# Interface replacements in a nanobody modelled against a Rieske domain-containing protein

The target was a Rieske domain-containing protein from an unclassified Oleiphilus.

Target sequence: MSHYHHVCSLEDLKKAQTLGYEIEDHEGFLVMNNTNVLAYRNSCPHIGMNLEFSENTFLEPDGRYIQCAMHGALFEIDTGLCIHGPCLNQYLEPVQVKVEDDQVLVSI

Starting nanobody, numbered sequentially: QVQLQESGGGLVQAGGSLRLSCTTSGRIDSIRYVSWFRQAPGEEREFVGAIIWRNGRTDYADSVKGRFTISRDNAKNTFYLQMNSLKTEDTAVYYCAARVPGIVRIGGGSYYWGQGTQVTVSS

Computed backbone of the complex, before any changes:
């Protein structure tokens, strides 16, 4: 049985649109895509550094793509596919996420 | 907690070289990687390069690749940024930062920052 950890309320995630989290040695982030909640490991496929420079800032300024602040790599929100930058055609690692009773939980 | 202090900044002619130091102290065993960033006046802080603590792998921004090299001296708890073939565009305040995983928290892990050191490249 998967072990899920609480991260935040759905209301808080909707306000923030993206939100970083850390549970033990697992670093990840949540992203809203319309009504969908997605989660990825906070590790750029290039060399494994974290994506964000500023806390909770995972999207490029127009909000269309996930951005790695280190090299400006761009990733599709829905799939984690890198479409620009040094990790082109590689993927962010998805994290299992669910919403229960308006709370966002991740499986690690 | 981790403390970082940069040193080695200064004035240098274009084409010259300069080596910056980042001395770490405190609970340094928790560091995942050390990064160098820079910020020119009126600009956002930008990534320069990083070194992974565990395996020593390095990575660099395209604008400095081939000219800058990051290394470390574990005996001195010090990281270096060797800057060669400097250009006037490299003029900035340079910061070192350490990424340290923490306990469960919202907002992700923490960066610990140094105070910065000025590098000025004259033509």
């Amino acid at each position: 049985m998967s072990h899920y950890h609480h991260v935040c309320s759905l209301e808080d995630l909707k306000k923030a649109q993206t939100l970083g989290y850390e549970i033990e040695d697992h670093e990840g982030f949540l992203v809203m895509n319309n009504t969908n909640v997605l989660a990825y490991r906070n590790s750029c496929p290039h060399i494994g550094m974290n994506l964000e420079f500023s806390e909770n800032t995972f999207l490029e300024p127009d909000g269309r793509y996930i951005q790695c602040a280190m090299h400006g790599a761009l990733f599709e929100i829905d799939t984690g596919l890198c479409i620009h930058g040094p990790c082109l055609n590689q993927y962010l690692e998805p994290v299992q996420v669910k919403v229960e009773d308006d709370q966002v939980l991740v499986s690690i | 907690q981790v403390q970082l202090q940069e040193s080695g900044g200064g004035l240098v002619q274009a084409g010259g070289s300069l080596r910056l130091s980042c001395t770490t102290s405190g609970r340094i065993d928790s560091i995942r990687y050390v990064s160098w960033f820079r910020q020119a006046p009126g600009e956002e802080r930008e990534f320069v390069g990083a070194i992974i603590w565990r395996n020593g792998r390095t990575d660099y921004a395209d604008s400095v690749k081939g000219r800058f090299t990051i290394s470390r001296d574990n005996a001195k708890n010090t990281f270096y940024l060797q800057m060669n073939s400097l250009k006037t565009e490299d003029t900035a305040v340079y910061y070192c930062a350490a990424r340290v995983p923490g306990i469960v928290r919202i907002g992700g892990g923490s960066y610990y920052w140094g105070q910065g050191t000025q590098v000025t490249v004259s033509s």

All structures were predicted, and all changes in binding were computed from them rather than measured.

## 1. I103G

The nanobody's Ile103, in CDR3, only grazed target Glu22. With glycine in its place, the variant ranked level with the baseline (the best design so far), which was kept. Gly103 formed a backbone hydrogen bond to Glu22, while binder Ile106 lost its packing against target Leu19. The two effects may have cancelled.

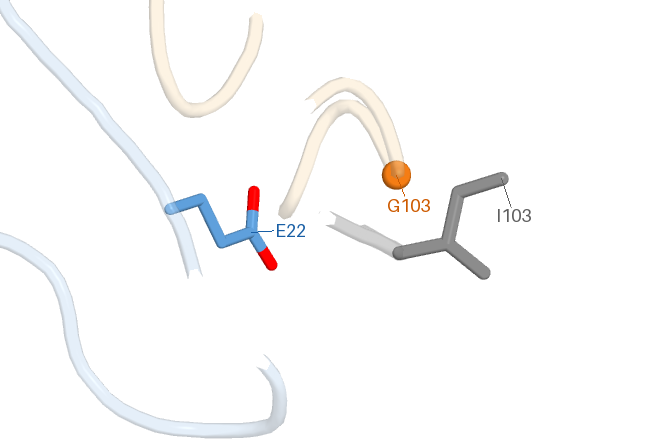
I103G beside target Glu22, with the old side chain in gray, the new residue in orange and the target's residues in blue. Here and below, any dashes link polar atoms that lie close in one sampled model; the text follows the consensus of the predictions, so the two can differ.

## 2. Y33T/G108Y

Tyr33 in CDR1 lay against target Met49 and Asn50 and hydrogen-bonded to the latter, while Gly108 in CDR3 paired its backbone with that of target Gly20. The double replacement ranked far lower. No reliable binding pose emerged, so the loss of the Tyr33 ring could not be separated from possible crowding at position 108.

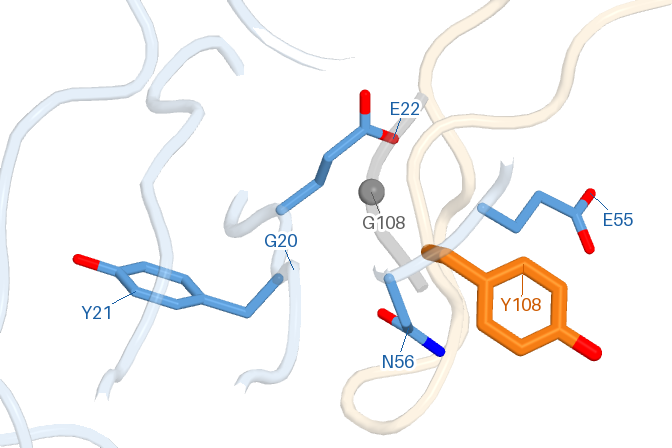
G108Y among target Gly20, Tyr21, Glu22, Glu55 and Asn56.

## 3. I103Y

Tyrosine replaced binder Ile103, on the fringe of target Glu22. Predicted binding was essentially unchanged, and the baseline stood. The ring rested against target Glu24, a contact that apparently added little.

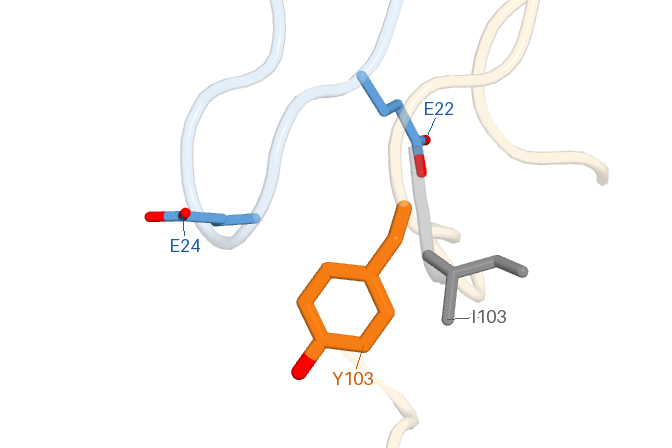
I103Y with target Glu22 and Glu24.

## 4. I52F

Ile52 in CDR2, which packed against target Ile47, became phenylalanine. The modelled interface improved, and I52F entered the baseline. Phe52 lay against target Met49. Elsewhere, binder Tyr111 gained contact with target Phe53, and binder Asp59 lost its hydrogen bond to target His46. Aromatic rings pack well against methionine, so the broader side chain probably covered this hydrophobic patch better.

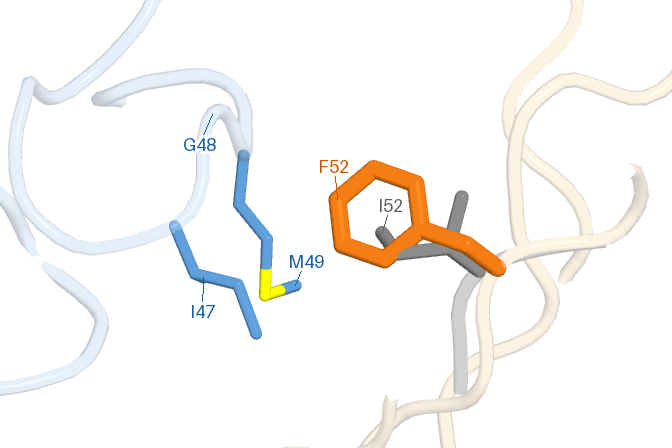
I52F next to target Ile47, Gly48 and Met49.

## 5. V100L

Val100 in CDR3, in glancing contact with target Glu22, was lengthened to leucine. This variant underperformed in silico. Leu100 found no consistent partner on the target, although the binder's framework Phe47 gained packing against target His71. The contacts did not explain the decline.

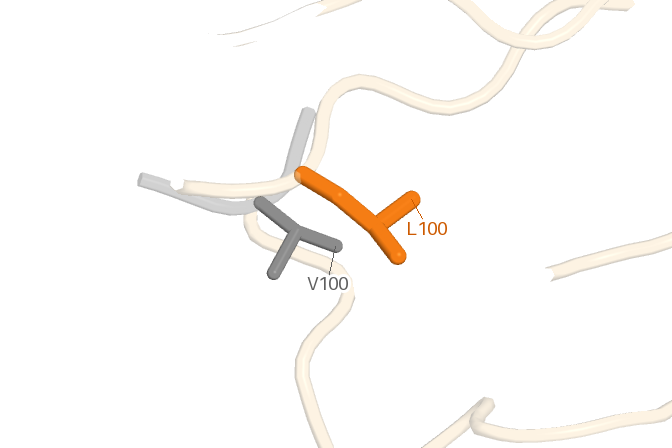
V100L, with no target residue near enough to be drawn.

## 6. P101R

Arginine took the place of Pro101, a CDR3 residue resting on target Glu27. The ranking hardly moved, and proline was retained. Arg101 merely brushed target Glu22 and Asp25 without forming a salt bridge, suggesting that proximity to acidic residues was not enough.

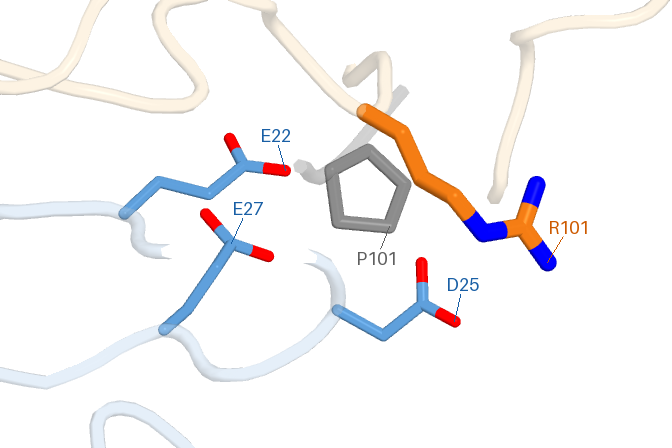
P101R near target Glu22, Asp25 and Glu27.

## 7. R32K

Arg32 in CDR1 formed a salt bridge with target Glu27 and hydrogen bonds to target Asn50 and the Gly48 backbone. Replacement by lysine was predicted to boost binding and was carried forward alongside I52F. Lys32 kept the Glu27 and Asn50 interactions but gave up Gly48. Its smaller charged group may have fitted more easily, though no new contact accounted for the gain.

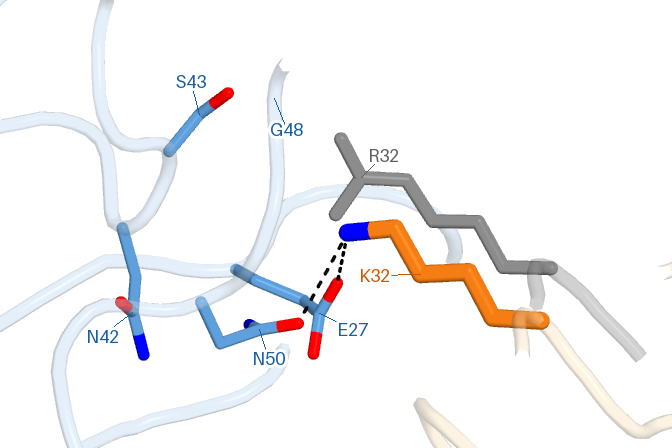
R32K with target Glu27, Asn42, Ser43, Gly48 and Asn50.

## 8. I103D

Binder Ile103, still scarcely touching target Glu22, was exchanged for aspartate. The variant performed about as well as the baseline in silico and was not adopted. Asp103 skimmed target Glu22, Ile23 and Glu24. Since glycine, tyrosine and aspartate were all tolerated, this side chain probably contributed little.

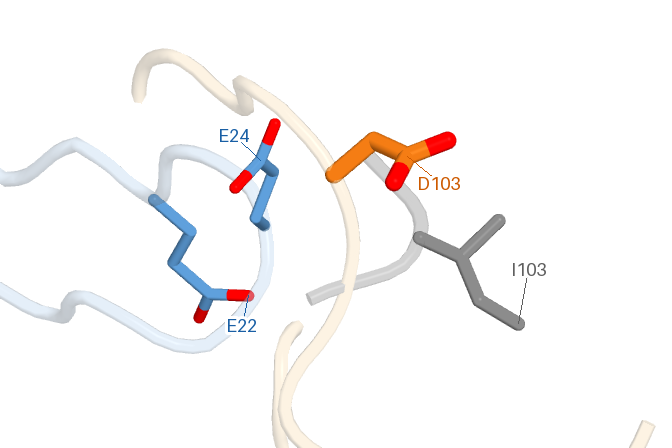
I103D near target Glu22 and Glu24, with the previous binder superimposed on the new pose.

## 9. G107Y

Gly107 in CDR3, joined to target Gly20 by a hydrogen bond between backbones, became tyrosine. The variant ranked lower. The bond survived and the ring packed against target Glu55, so no lost contact explained the result. Glycine may have allowed a backbone shape that tyrosine adopted less readily.

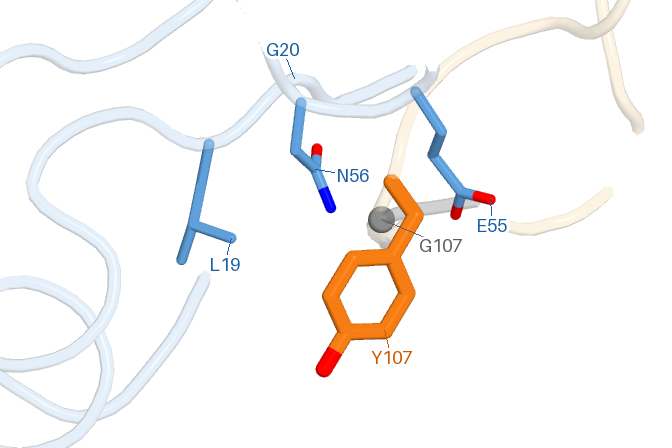
G107Y beside target Leu19, Gly20, Glu55 and Asn56.

## 10. D59Y

Asp59 in CDR2 sat against target Ile47 and His71 and hydrogen-bonded to the histidine. With tyrosine there, the modelled interface deteriorated. Tyr59 retained only Ile47, from which binder Phe52 and Arg57 both withdrew, and binder Pro101 left target Glu27. The bulky ring seemed to sacrifice a polar interaction while disturbing its neighbours.

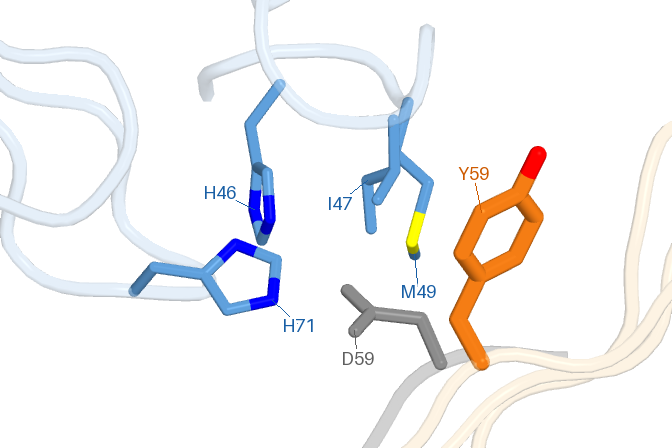
D59Y among target His46, Ile47, Met49 and His71.

## 11. R99Y/G109S

Arg99 in CDR3 formed salt bridges with target Glu22, Glu27 and Glu52, bonded to the Glu52 backbone and packed against Asn50. Binder Gly109 lay just within reach of target Glu55. Replacing both was predicted to diminish binding sharply.

Tyr99 packed against and hydrogen-bonded to Glu27 and Asn50, while Ser109 grazed target Phe53. Binder Lys32 lost its bond to Asn50. New contacts from binder Ile103 and Arg105 to target Glu24 and Glu22, respectively, did not compensate. The missing charge at position 99 was a likely cause, although this variant did not isolate it.

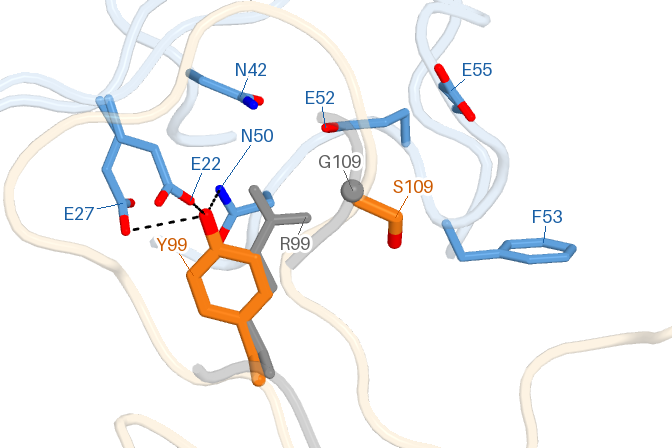
R99Y/G109S with target Glu22, Glu27, Asn50, Glu52, Phe53 and Glu55.

## 12. R99S/S110N

Serine replaced binder Arg99 amid the target's glutamates, and asparagine replaced CDR3 Ser110, which hydrogen-bonded to target Glu22. The variant fell far below the baseline in rank and could not be placed on the target with confidence. Serine was presumably unable to reach or neutralize the acidic cluster, but S110N may also have contributed.

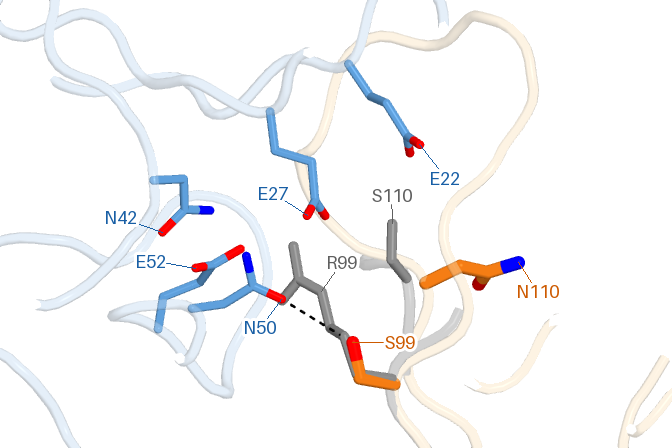
R99S/S110N with target Glu22, Glu27, Asn42, Asn50 and Glu52.

## 13. F52S/D59Y

Both replacements lay in CDR2, where Phe52 covered target Ile47 and Met49 and Asp59 engaged target Ile47 and His71. The modelled interface deteriorated severely. Ser52 made no lasting contact, and Tyr59 touched only Ile47.

Binder Lys32, Arg57 and Pro101 also lost interactions, although binder Ile106 reached target Cys8 and binder Tyr111 reached target Met70. Because D59Y alone had cost less, stripping hydrophobic cover from position 52 probably deepened the loss.

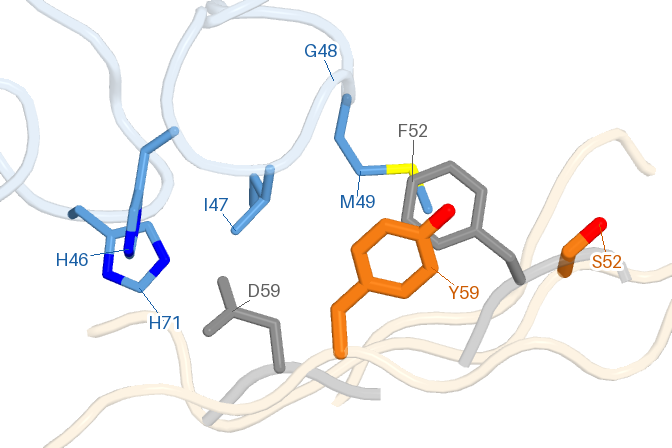
F52S/D59Y beside target His46, Ile47, Gly48, Met49 and His71.

## 14. Y33A

Binder Tyr33, which lay on target Met49 and hydrogen-bonded to both backbone and side chain of target Asn50, was cut back to alanine. This single replacement ranked far lower and yielded no trustworthy pose. The tyrosine therefore appeared to be an anchor that helped position the nanobody.

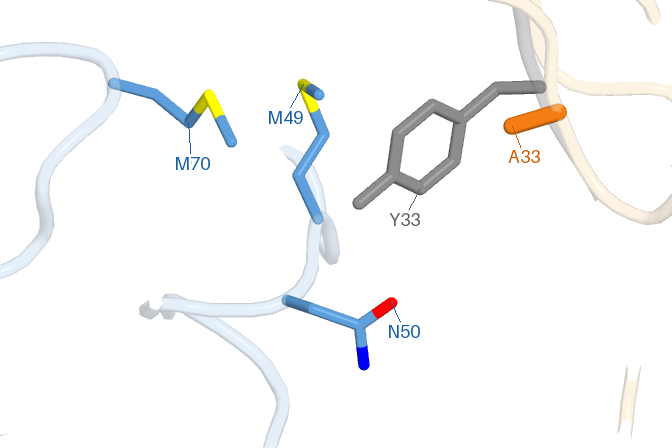
Y33A with target Met49, Asn50 and Met70.

## 15. I106G

Ile106 in CDR3 packed against Val7, in a strand of the target. Its replacement by glycine was predicted to diminish binding. Gly106 only skirted target Val7, Leu19, Gly20 and Tyr21. Binder Gly109 gained a backbone hydrogen bond to target Glu22, while framework Arg45 came away from target Phe53. The loop probably benefited from a hydrophobic side chain seating it against the strands.

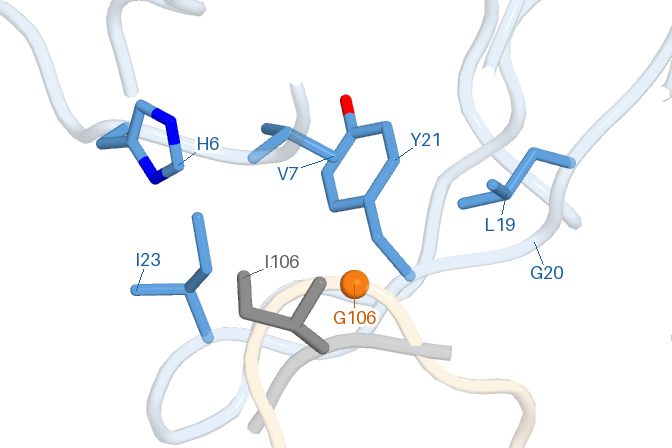
I106G near target His6, Val7, Leu19, Gly20, Tyr21 and Ile23.

## 16. D59E

Glutamate extended binder Asp59, the partner of target Ile47 and His71, by one methylene group. The variant underperformed the baseline in silico. Yet Glu59 preserved those contacts and added a hydrogen bond to target His46, and binder Tyr111 gained packing against target Met70. The contacts left the result unexplained; the longer chain may have been costlier to hold in place.

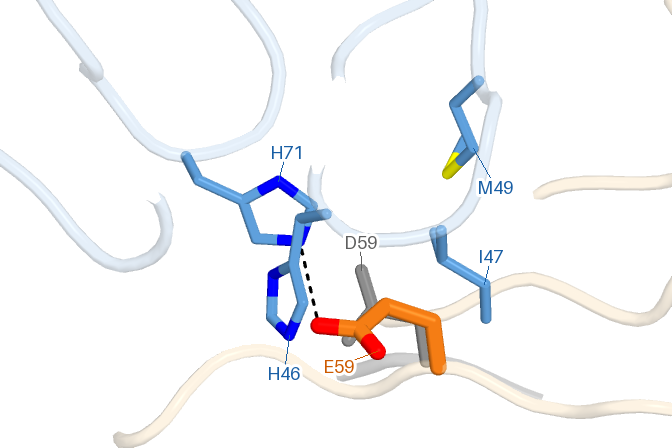
D59E among target His46, Ile47, Met49 and His71.

## 17. R99H

Binder Arg99, salt-bridged to target Glu22, Glu27 and Glu52, was changed to histidine. Predicted binding diminished greatly. His99 hydrogen-bonded to target Glu27 and Asn50 and packed against the latter but formed no salt bridges, and binder Lys32 lost its bond to Asn50. Histidine is shorter than arginine and mostly neutral. As with tyrosine and serine, the result pointed to a need for a long, positively charged side chain.

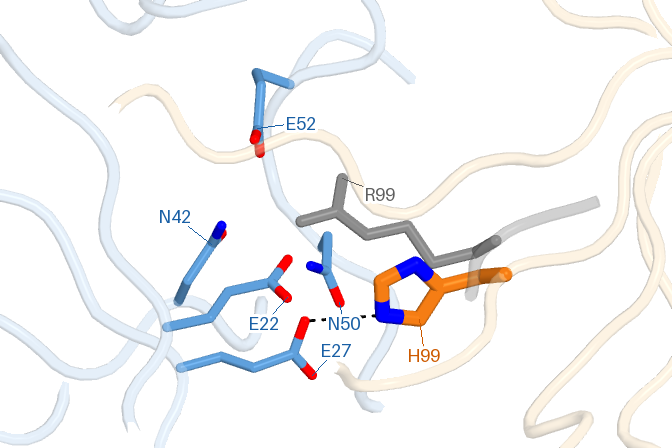
R99H with target Glu22, Glu27, Asn42, Asn50 and Glu52.

## 18. Y33L

Leucine replaced binder Tyr33 at its contact with target Met49 and Asn50. A large drop in rank followed. Leu33 still packed against Met49 but could not supply the hydrogen bonds to Asn50, and binder Tyr111 lost target Phe53. Together with Y33A, this suggested that hydrophobic contact alone could not stand in for the ring and its hydroxyl.

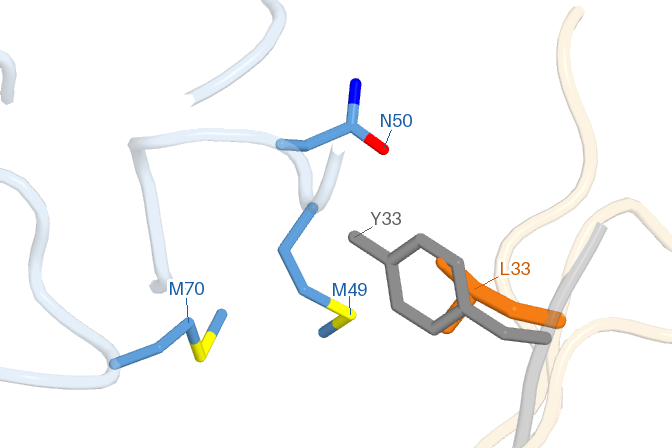
Y33L beside target Met49, Asn50 and Met70.

## 19. P101R/V104R

Arginines replaced two CDR3 residues: Pro101, which rested on target Glu27, and Val104, which lightly touched target Glu22. The variant outperformed the baseline in silico and succeeded it.

Arg101 formed a salt bridge with Glu27 and a hydrogen bond to the backbone of target Asp25, while Arg104 bonded to the backbone of target His6. The added positive charge plausibly suited this acidic surface. P101R alone had been neutral, but on a baseline still carrying Arg32, and V104R was never tried alone, so neither could be given sole credit.

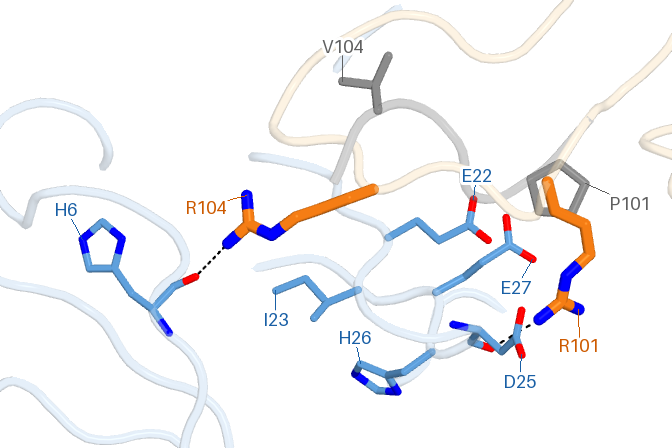
P101R/V104R with target His6, Glu22, Asp25 and Glu27.

## The final design and what the predictions favored

The best design carried R32K/I52F/P101R/V104R. It ranked far higher than the starting nanobody, and its interface was predicted with confidence.

Final sequence: QVQLQESGGGLVQAGGSLRLSCTTSGRIDSIKYVSWFRQAPGEEREFVGAIFWRNGRTDYADSVKGRFTISRDNAKNTFYLQMNSLKTEDTAVYYCAARVRGIRRIGGGSYYWGQGTQVTVSS

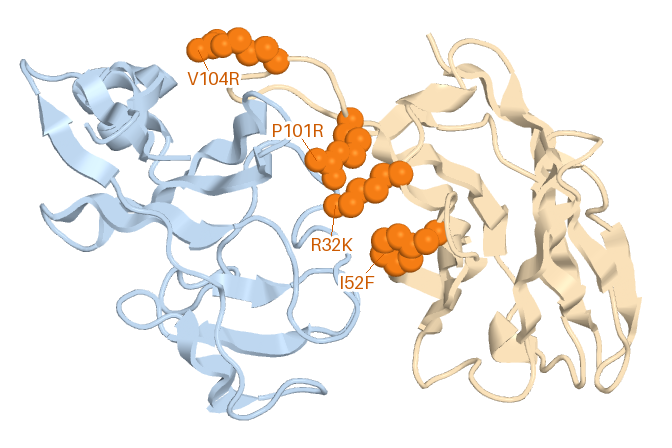
The final complex, with the target in pale blue, the binder in pale orange and side chains differing from the start as orange spheres.

The predictions favored positive charge facing the target's acidic residues. Binder Arg99, bridging target Glu27 and Glu52 in the final model, was central, supported by lysine at 32 and the arginine pair at 101 and 104. Around target Ile47, Met49 and Asn50, they favored aromatic binder residues: phenylalanine at 52 for packing, and tyrosine at 33 for both packing and hydrogen bonding.

Facing target His71, the short aspartate at binder position 59 was preferred. Along the target's strands, CDR3 bonded through its backbone to Gly20 and Glu22 and fared best with hydrophobic Ile106 and small Gly107. Binder Phe37, Phe47, Tyr111 and Trp113 covered target Phe53 and Met70, although none was varied.

Binder position 103 tolerated every replacement tried. The predictions argued against removing the charge at 99 or the tyrosine at 33, shrinking 52 or 106, and enlarging 59, 100 or 107.